A surface that mixes exposed leucines with charged side chains and bare backbone poses an awkward chemical problem: a binder must cover the greasy parts without leaving buried polar groups unpaired. A PrcB C-terminal domain-containing protein from Bacteroidota presented such a site, built from strands and loops, to a 116-residue nanobody. All structures and outcomes described here were computed predictions, unverified by measurement.

Target sequence: MKRIIFSFFFLLFTLLFTNCKNSEKNNSKGKENSSEVPFSVLSEGNNGGFEQDTLLLIRSSEEMQAGWKKLFSNFVEQPDMPSVHFANQMVVILSMGEKNNGGYSIEVSKVVEKELQLAVFANYISPGQNCIVAEVISYPFVVISIPKKDKLVAISKNNVIAECK

Starting nanobody: QVQLQESGGGLVQAGGSLRLSCAASGNTSSIEIMGWYRQAPGKEREFVAGINAVQIAYADSVKGRFTISRDNAKNTVYLQMNSLKPEDTAVYYCAAETNLKPAVYWGQGTQVTVSS

The two are predicted to dock like this:
């Protein structure tokens, strides 16, 4: 019993020291990397209801109901709206707007908390030359949830041309 | 290398209105977001309102009373403050976050005083 108690206190004490030293020594600049914010993809697709290149920030259940209804306005049966706790979370909808074929998509790669904003890094993917694409009008979109912050959301777009044979 | 200049502060009675302006100069194409912050005596600086190309956000304490807007041709943001209360008394700062290093730029601040 006494040896287990000493081992438990020793391990706890060591972890606290290690965390404090490493955090402080790594720095001013490592904070930018340590500022990545978790996000979850709630929905994605290519038949959304936004005809324009859009960022929509949703901070309430009322805004979510309106945004979800608009996003799925091209659907005969709208998918069930996910449950979001807006006391702790907020939602971002990204849309590429109307595209002339089905070869386009949009994905979120990371979210970074900056001093005045949350930066959403997103790949805006276009079909390359000679890609075989569906010849349909499309409306690519992605919906994410992120922790609630009293900050604006900005998009860092990475325009990617997909390679095809 | 962004400069921000606030104007429009002053003394006003409760229930009154003021309009703040923030003119940006220098490398204004680097600006991603502009916003207003305020600091009351003995308090931490707090977010008031922000604007970028696609969205506007407000602190809960000012929603419905304050309006932020932007004139892109003049690189200027405005804060229309209506139904002012004594608790709105603060120094109001314009801020911009950019793609530069350092990324964040602040104005000098403008005093807003709301008398009861």

Numbering runs sequentially along each chain, not by an antibody scheme, and residues belong to the binder unless labelled as the target's. Each mutant was compared with its parent, the best design up to that point.

## Mutant 1: I33T+V104I

I33 in CDR1 rested against target Q117 and L152, and V104 in CDR3 against target E115 and L116. Seemingly, the mutant's predicted affinity was higher than the parent's, and both substitutions were carried forward.

Both positions kept their neighbours, and T33 added a hydrogen bond to target Q117. Elsewhere, F47 met target L152, A95 met target L116, and E97 hydrogen-bonded to the backbone of target E115. Threonine's hydroxyl plausibly suited the glutamine amide, but this mutant could not separate the two substitutions.

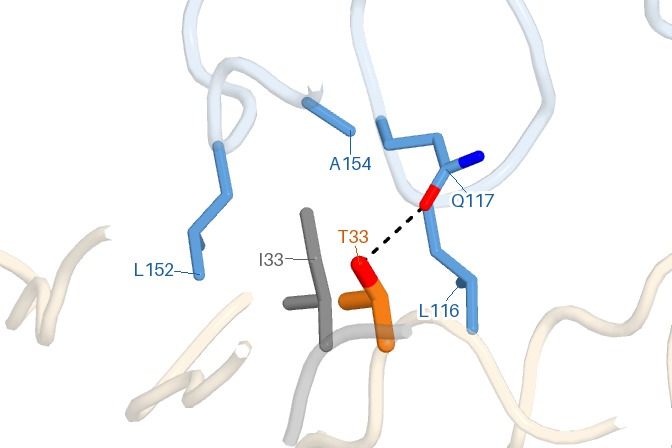
I33T is shown with the old side chain gray, the new one orange, and target L116, Q117, L152 and A154 blue. Throughout, dashed lines are the polar contacts of just the one model drawn; the description keeps to bonds found in a majority of the models.

## Mutant 2: G50R+N52G

In CDR2, G50 grazed target L152, while N52 lay against it and hydrogen-bonded to the backbone of target V153. Put simply, G50R+N52G made the modelled binder stick far less tightly, and the parent stayed.

No reliable bound arrangement emerged. Arginine may have crowded the interface, glycine may have cost the hydrogen bond, or both.

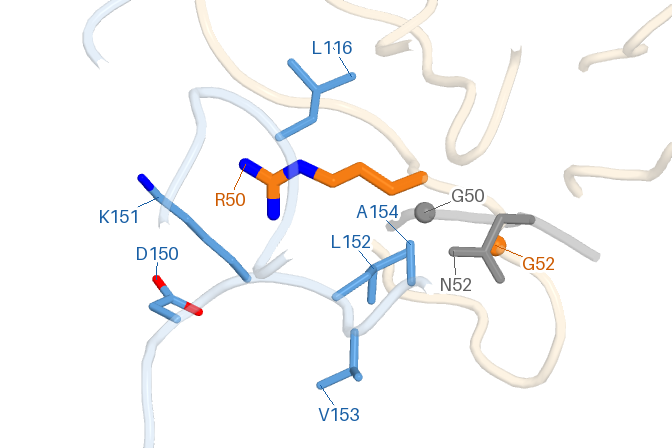
G50R+N52G is shown with target L116 and D150 through A154.

## Mutant 3: N52S

Here N52, with its contacts to target L152 and V153, was changed alone. For N52S, predicted binding was much higher, and this mutant became the parent.

Serine preserved both interactions and also reached target A154. E32 gained a hydrogen bond to target S156, E97 gained one to the backbone of target Q117, and V54 met target I155, although Y37, F47 and A57 lost contacts with target leucines. The shorter side chain probably let CDR2 settle closer to the strand.

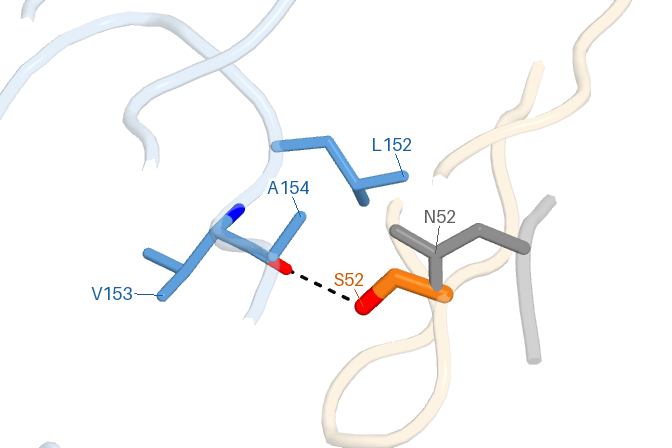
N52S is shown with target L152, V153 and A154.

## Mutant 4: L100F

L100 in CDR3 had no persistent contact with the target. Computed against the parent, L100F was negative for binding and was dropped.

Phenylalanine found no lasting partner either, so the contacts did not explain the loss.

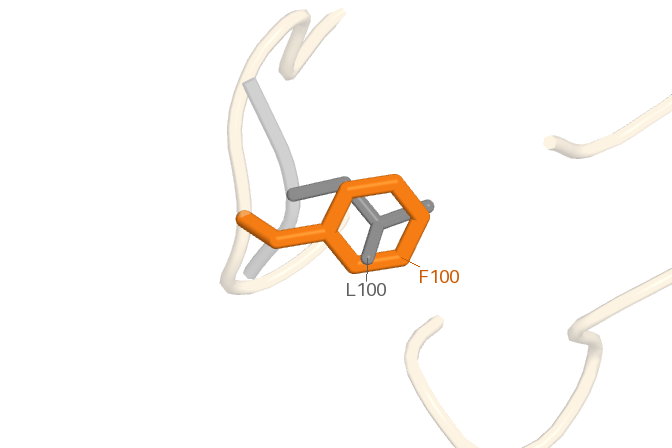
L100F is shown with the parent laid onto the mutant's pose and no target residue near enough to draw.

## Mutant 5: G50I+K101Y

G50 lay just within reach of target L152, while K101 in CDR3 had no regular target partner. Seemingly, this mutant's predicted affinity was far below the parent's, and neither substitution was kept.

The binder could not be placed with confidence. Bulk at position 50 was again a suspect, though K101Y might have contributed.

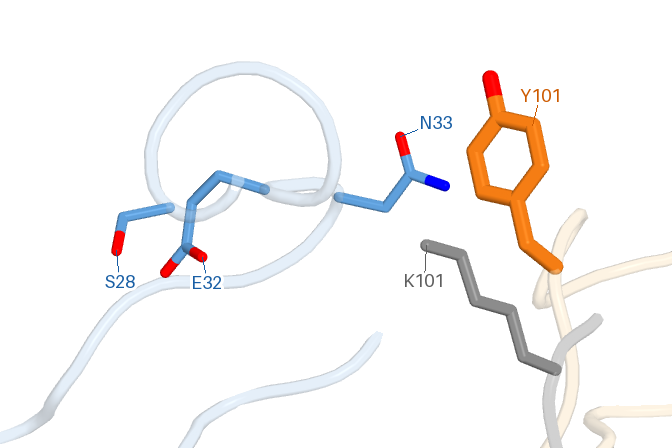
K101Y is shown with target S28, E32 and N33.

## Mutant 6: E97A

E97 in CDR3 lay along target K114, L116 and Q117, hydrogen-bonding to the backbone of the latter two. Put simply, E97A was predicted to make the binder stick much less tightly, and it was discarded.

Alanine held no stable contact, and the binder adopted a different pose. A carboxylate can accept hydrogen bonds from backbone amides whereas a methyl group cannot, so E97 probably anchored the binder to this target loop.

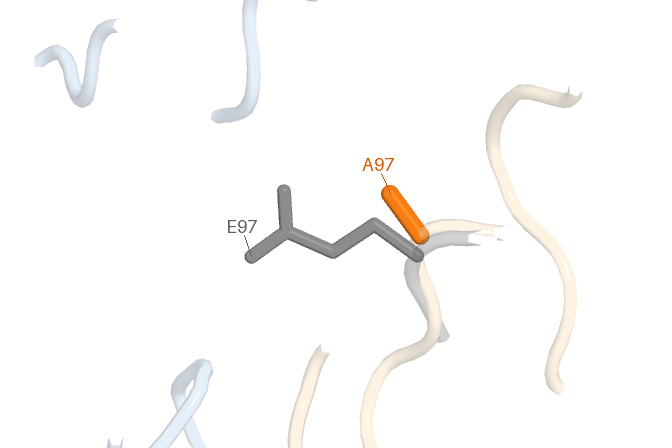
E97A is shown with the parent laid onto the mutant's pose and no target residue within drawing range.

## Mutant 7: I51N+A95V

I51 in CDR2 only brushed target L152, as A95 in CDR3 did target L116. For I51N+A95V, predicted binding was lower, so the parent stood.

V95 pressed against target L116, N51 remained marginal, and the pose shifted. Valine may have nudged the binder aside, or asparagine may have disturbed CDR2's own packing. Either way, a closer contact did not guarantee a better design.

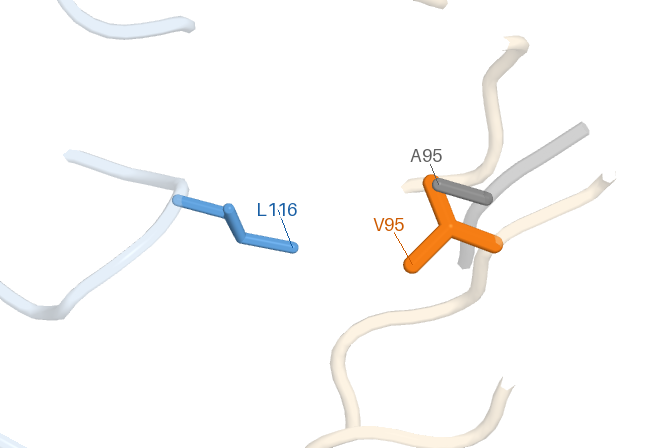
A95V is shown with target L116.

## Mutant 8: T33G

T33 hydrogen-bonded to target Q117 and nestled against both it and target L152. Computed against the parent, T33G was strongly negative for binding and was set aside.

Glycine merely skimmed target L116. In the shifted pose, framework residues Y37 and F47 gained contacts with the target loop, but E32 lost its hydrogen bond to target S156, S52 lost its bond to target V153, and V54 left target L55. Threonine apparently helped hold the wider interface in register.

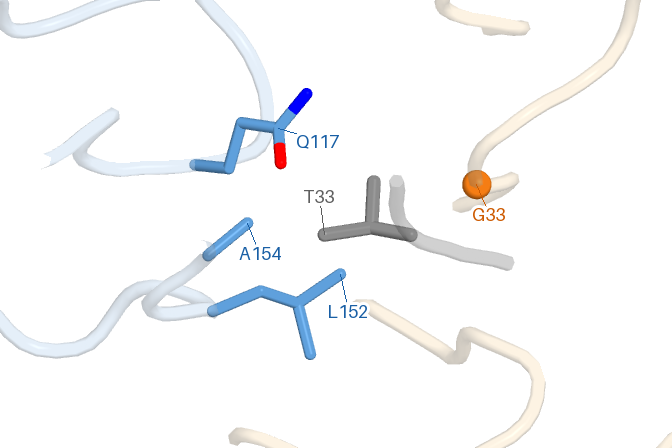
T33G is shown with target Q117, L152 and A154.

## Mutant 9: T33R

The same threonine, beside target Q117 and L152, became arginine. Seemingly, the T33R mutant's computed affinity was far lower than the parent's, and threonine stayed.

No dependable pose was found. Arginine can donate hydrogen bonds, but its length and charge probably fitted poorly. With isoleucine and glycine also considered, the position appeared to prefer a compact polar side chain.

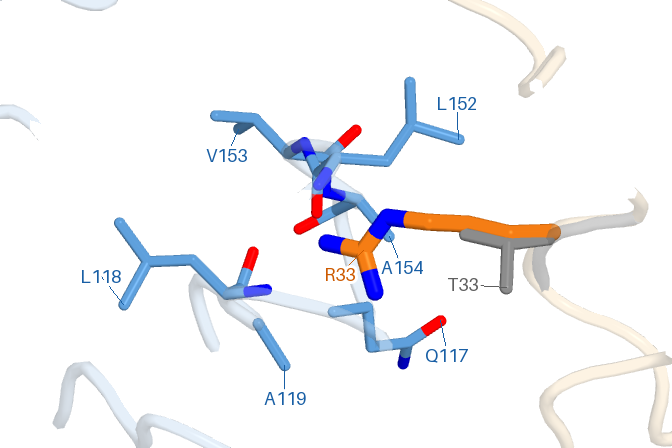
T33R is laid onto the parent's pose, with target Q117 through A119 and L152 through A154.

## Mutant 10: E97K

This substitution reversed the charge of E97, which bonded to the backbone of target L116 and Q117. Put simply, E97K made the modelled binder hold on far less tightly, and glutamate was retained.

The complex had no convincing arrangement. Lysine, like alanine, presumably could not replace the hydrogen-bond acceptor, and target K114 may also have repelled it.

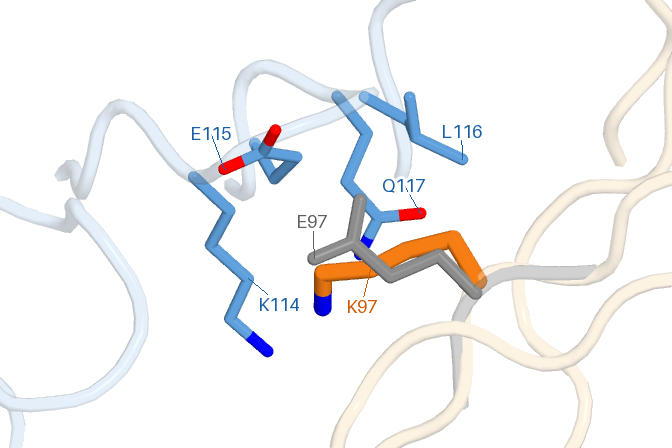
E97K is laid onto the parent's pose, with target K114 through Q117.

## Mutant 11: G50Q

G50, at the fringe of target L152, was now changed alone. For G50Q, predicted binding was much lower, and the parent remained.

As with the arginine and isoleucine mutants, placement was uncertain, but here position 50 alone was responsible. Charged, nonpolar and polar replacements had all accompanied large losses, suggesting a shortage of room or a backbone that needed glycine.

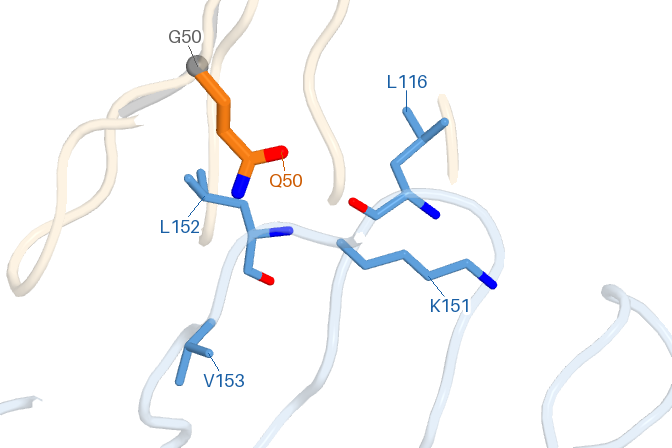
G50Q is laid onto the parent's pose, with target L116, K151, L152 and V153.

## Mutant 12: P102G

P102 in CDR3 made only glancing contact with target E32. Computed against the parent, P102G was sharply negative for binding and was not kept.

That faint contact survived, but the pose moved. T33 reached target L116 and Y37 hydrogen-bonded to target E115, while the binder's E32 lost its bonds to target Q117 and S156, and S52 its bond to target V153. Proline's rigid ring may have shaped CDR3 in a way that flexible glycine could not.

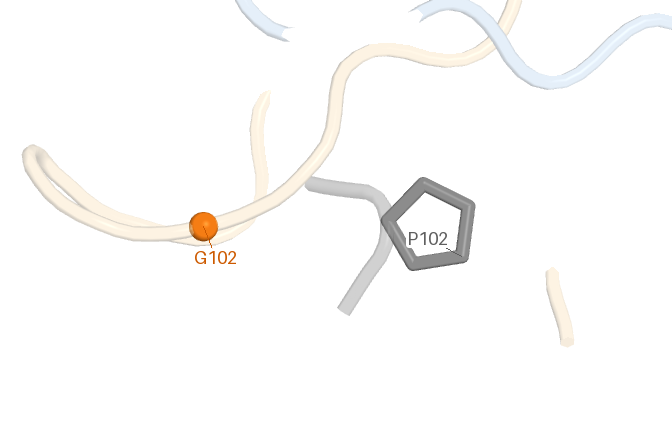
P102G is shown with the parent laid onto the mutant's pose and no target residue close enough to include.

## Mutant 13: I104V

I104, lying against target E115 and L116, was returned to the original valine. Seemingly, the I104V mutant's predicted affinity was higher than the parent's, and it became the new parent.

Valine touched the same residues, so the contacts offered no explanation. The result hinted that I33T had driven the first mutant's gain, although N52S had since changed the background.

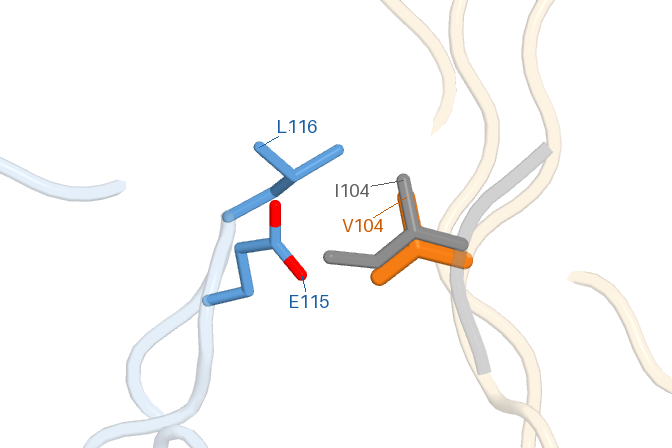
I104V is shown with target E115 and L116.

## Mutant 14: S52W

S52 hydrogen-bonded to the backbone of target V153 and sat against target A154. Put simply, S52W was expected to make the binder stick far less tightly, and serine stayed.

No trustworthy pose resulted. Tryptophan was probably too large for a place where asparagine had fitted and the smaller serine had fared better.

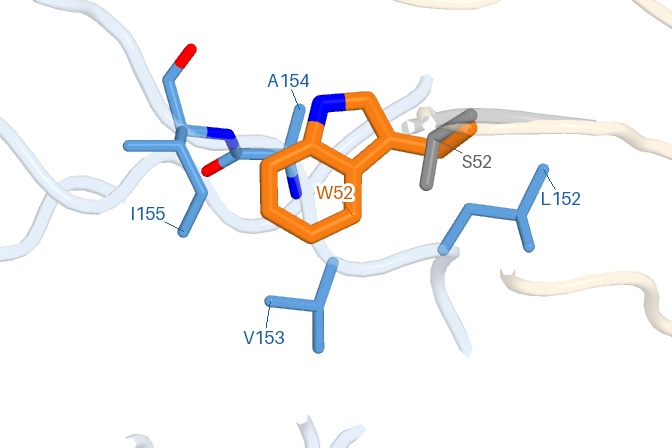
S52W is laid onto the parent's pose, with target L152 through I155.

## Mutant 15: V54I

V54 in CDR2 faced a hydrophobic patch formed by target L55, L57, V153 and I155. For V54I, predicted binding was higher, and the substitution was kept.

Isoleucine retained those contacts and added target L56. Its extra carbon likely covered the patch more fully while preserving valine's branched shape.

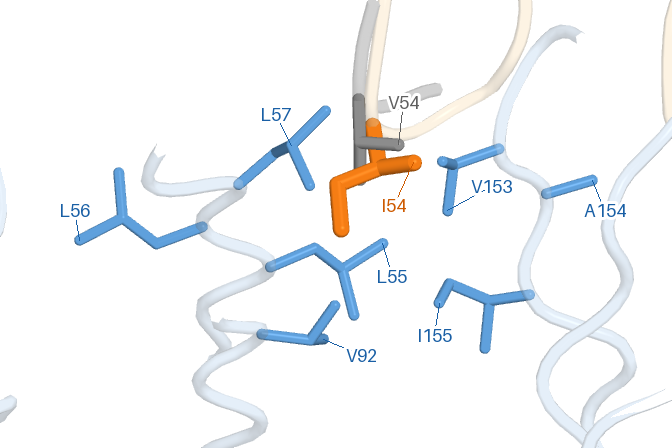
V54I is shown with target L55 through L57, V92, and V153 through I155.

## The resulting design

The best design overall was I33T+N52S+V54I, with a confidently modelled interface and predicted binding far better than at the start.

Final nanobody: QVQLQESGGGLVQAGGSLRLSCAASGNTSSIETMGWYRQAPGKEREFVAGISAIQIAYADSVKGRFTISRDNAKNTVYLQMNSLKPEDTAVYYCAAETNLKPAVYWGQGTQVTVSS

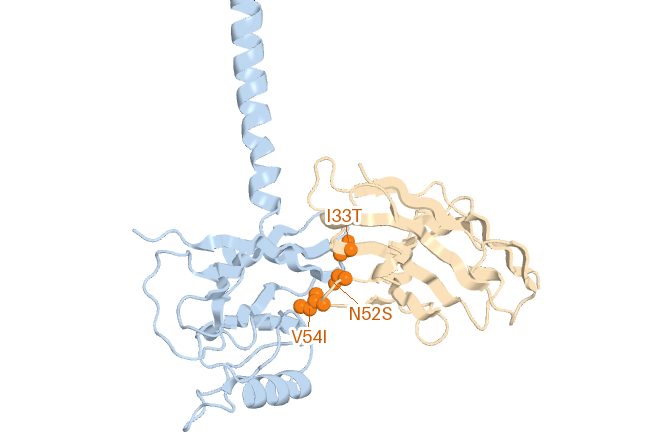
The whole complex is shown with the target pale blue, the binder pale orange, and the side chains changed by I33T+N52S+V54I as orange spheres.

The predictions favored a binder that paired with the target's backbone while covering its hydrophobic side chains. The polar anchors were a carboxylate at 97 for the backbone of target L116 and Q117, a small hydroxyl side chain at 52 alongside Q55 for the backbone of target V153, threonine at 33 for target Q117, and E32 for target Q117 and S156. Branched nonpolar residues supplied packing: isoleucine at 54 on the strand patch, and valine at 104, which joined Y37 against target L116.

The predictions disfavored replacing G50, putting bulky side chains at 33 or 52, stripping the side chain from 33, and removing or reversing the charge at 97. They also favored keeping L100 and P102, which mattered despite having little direct contact with the target.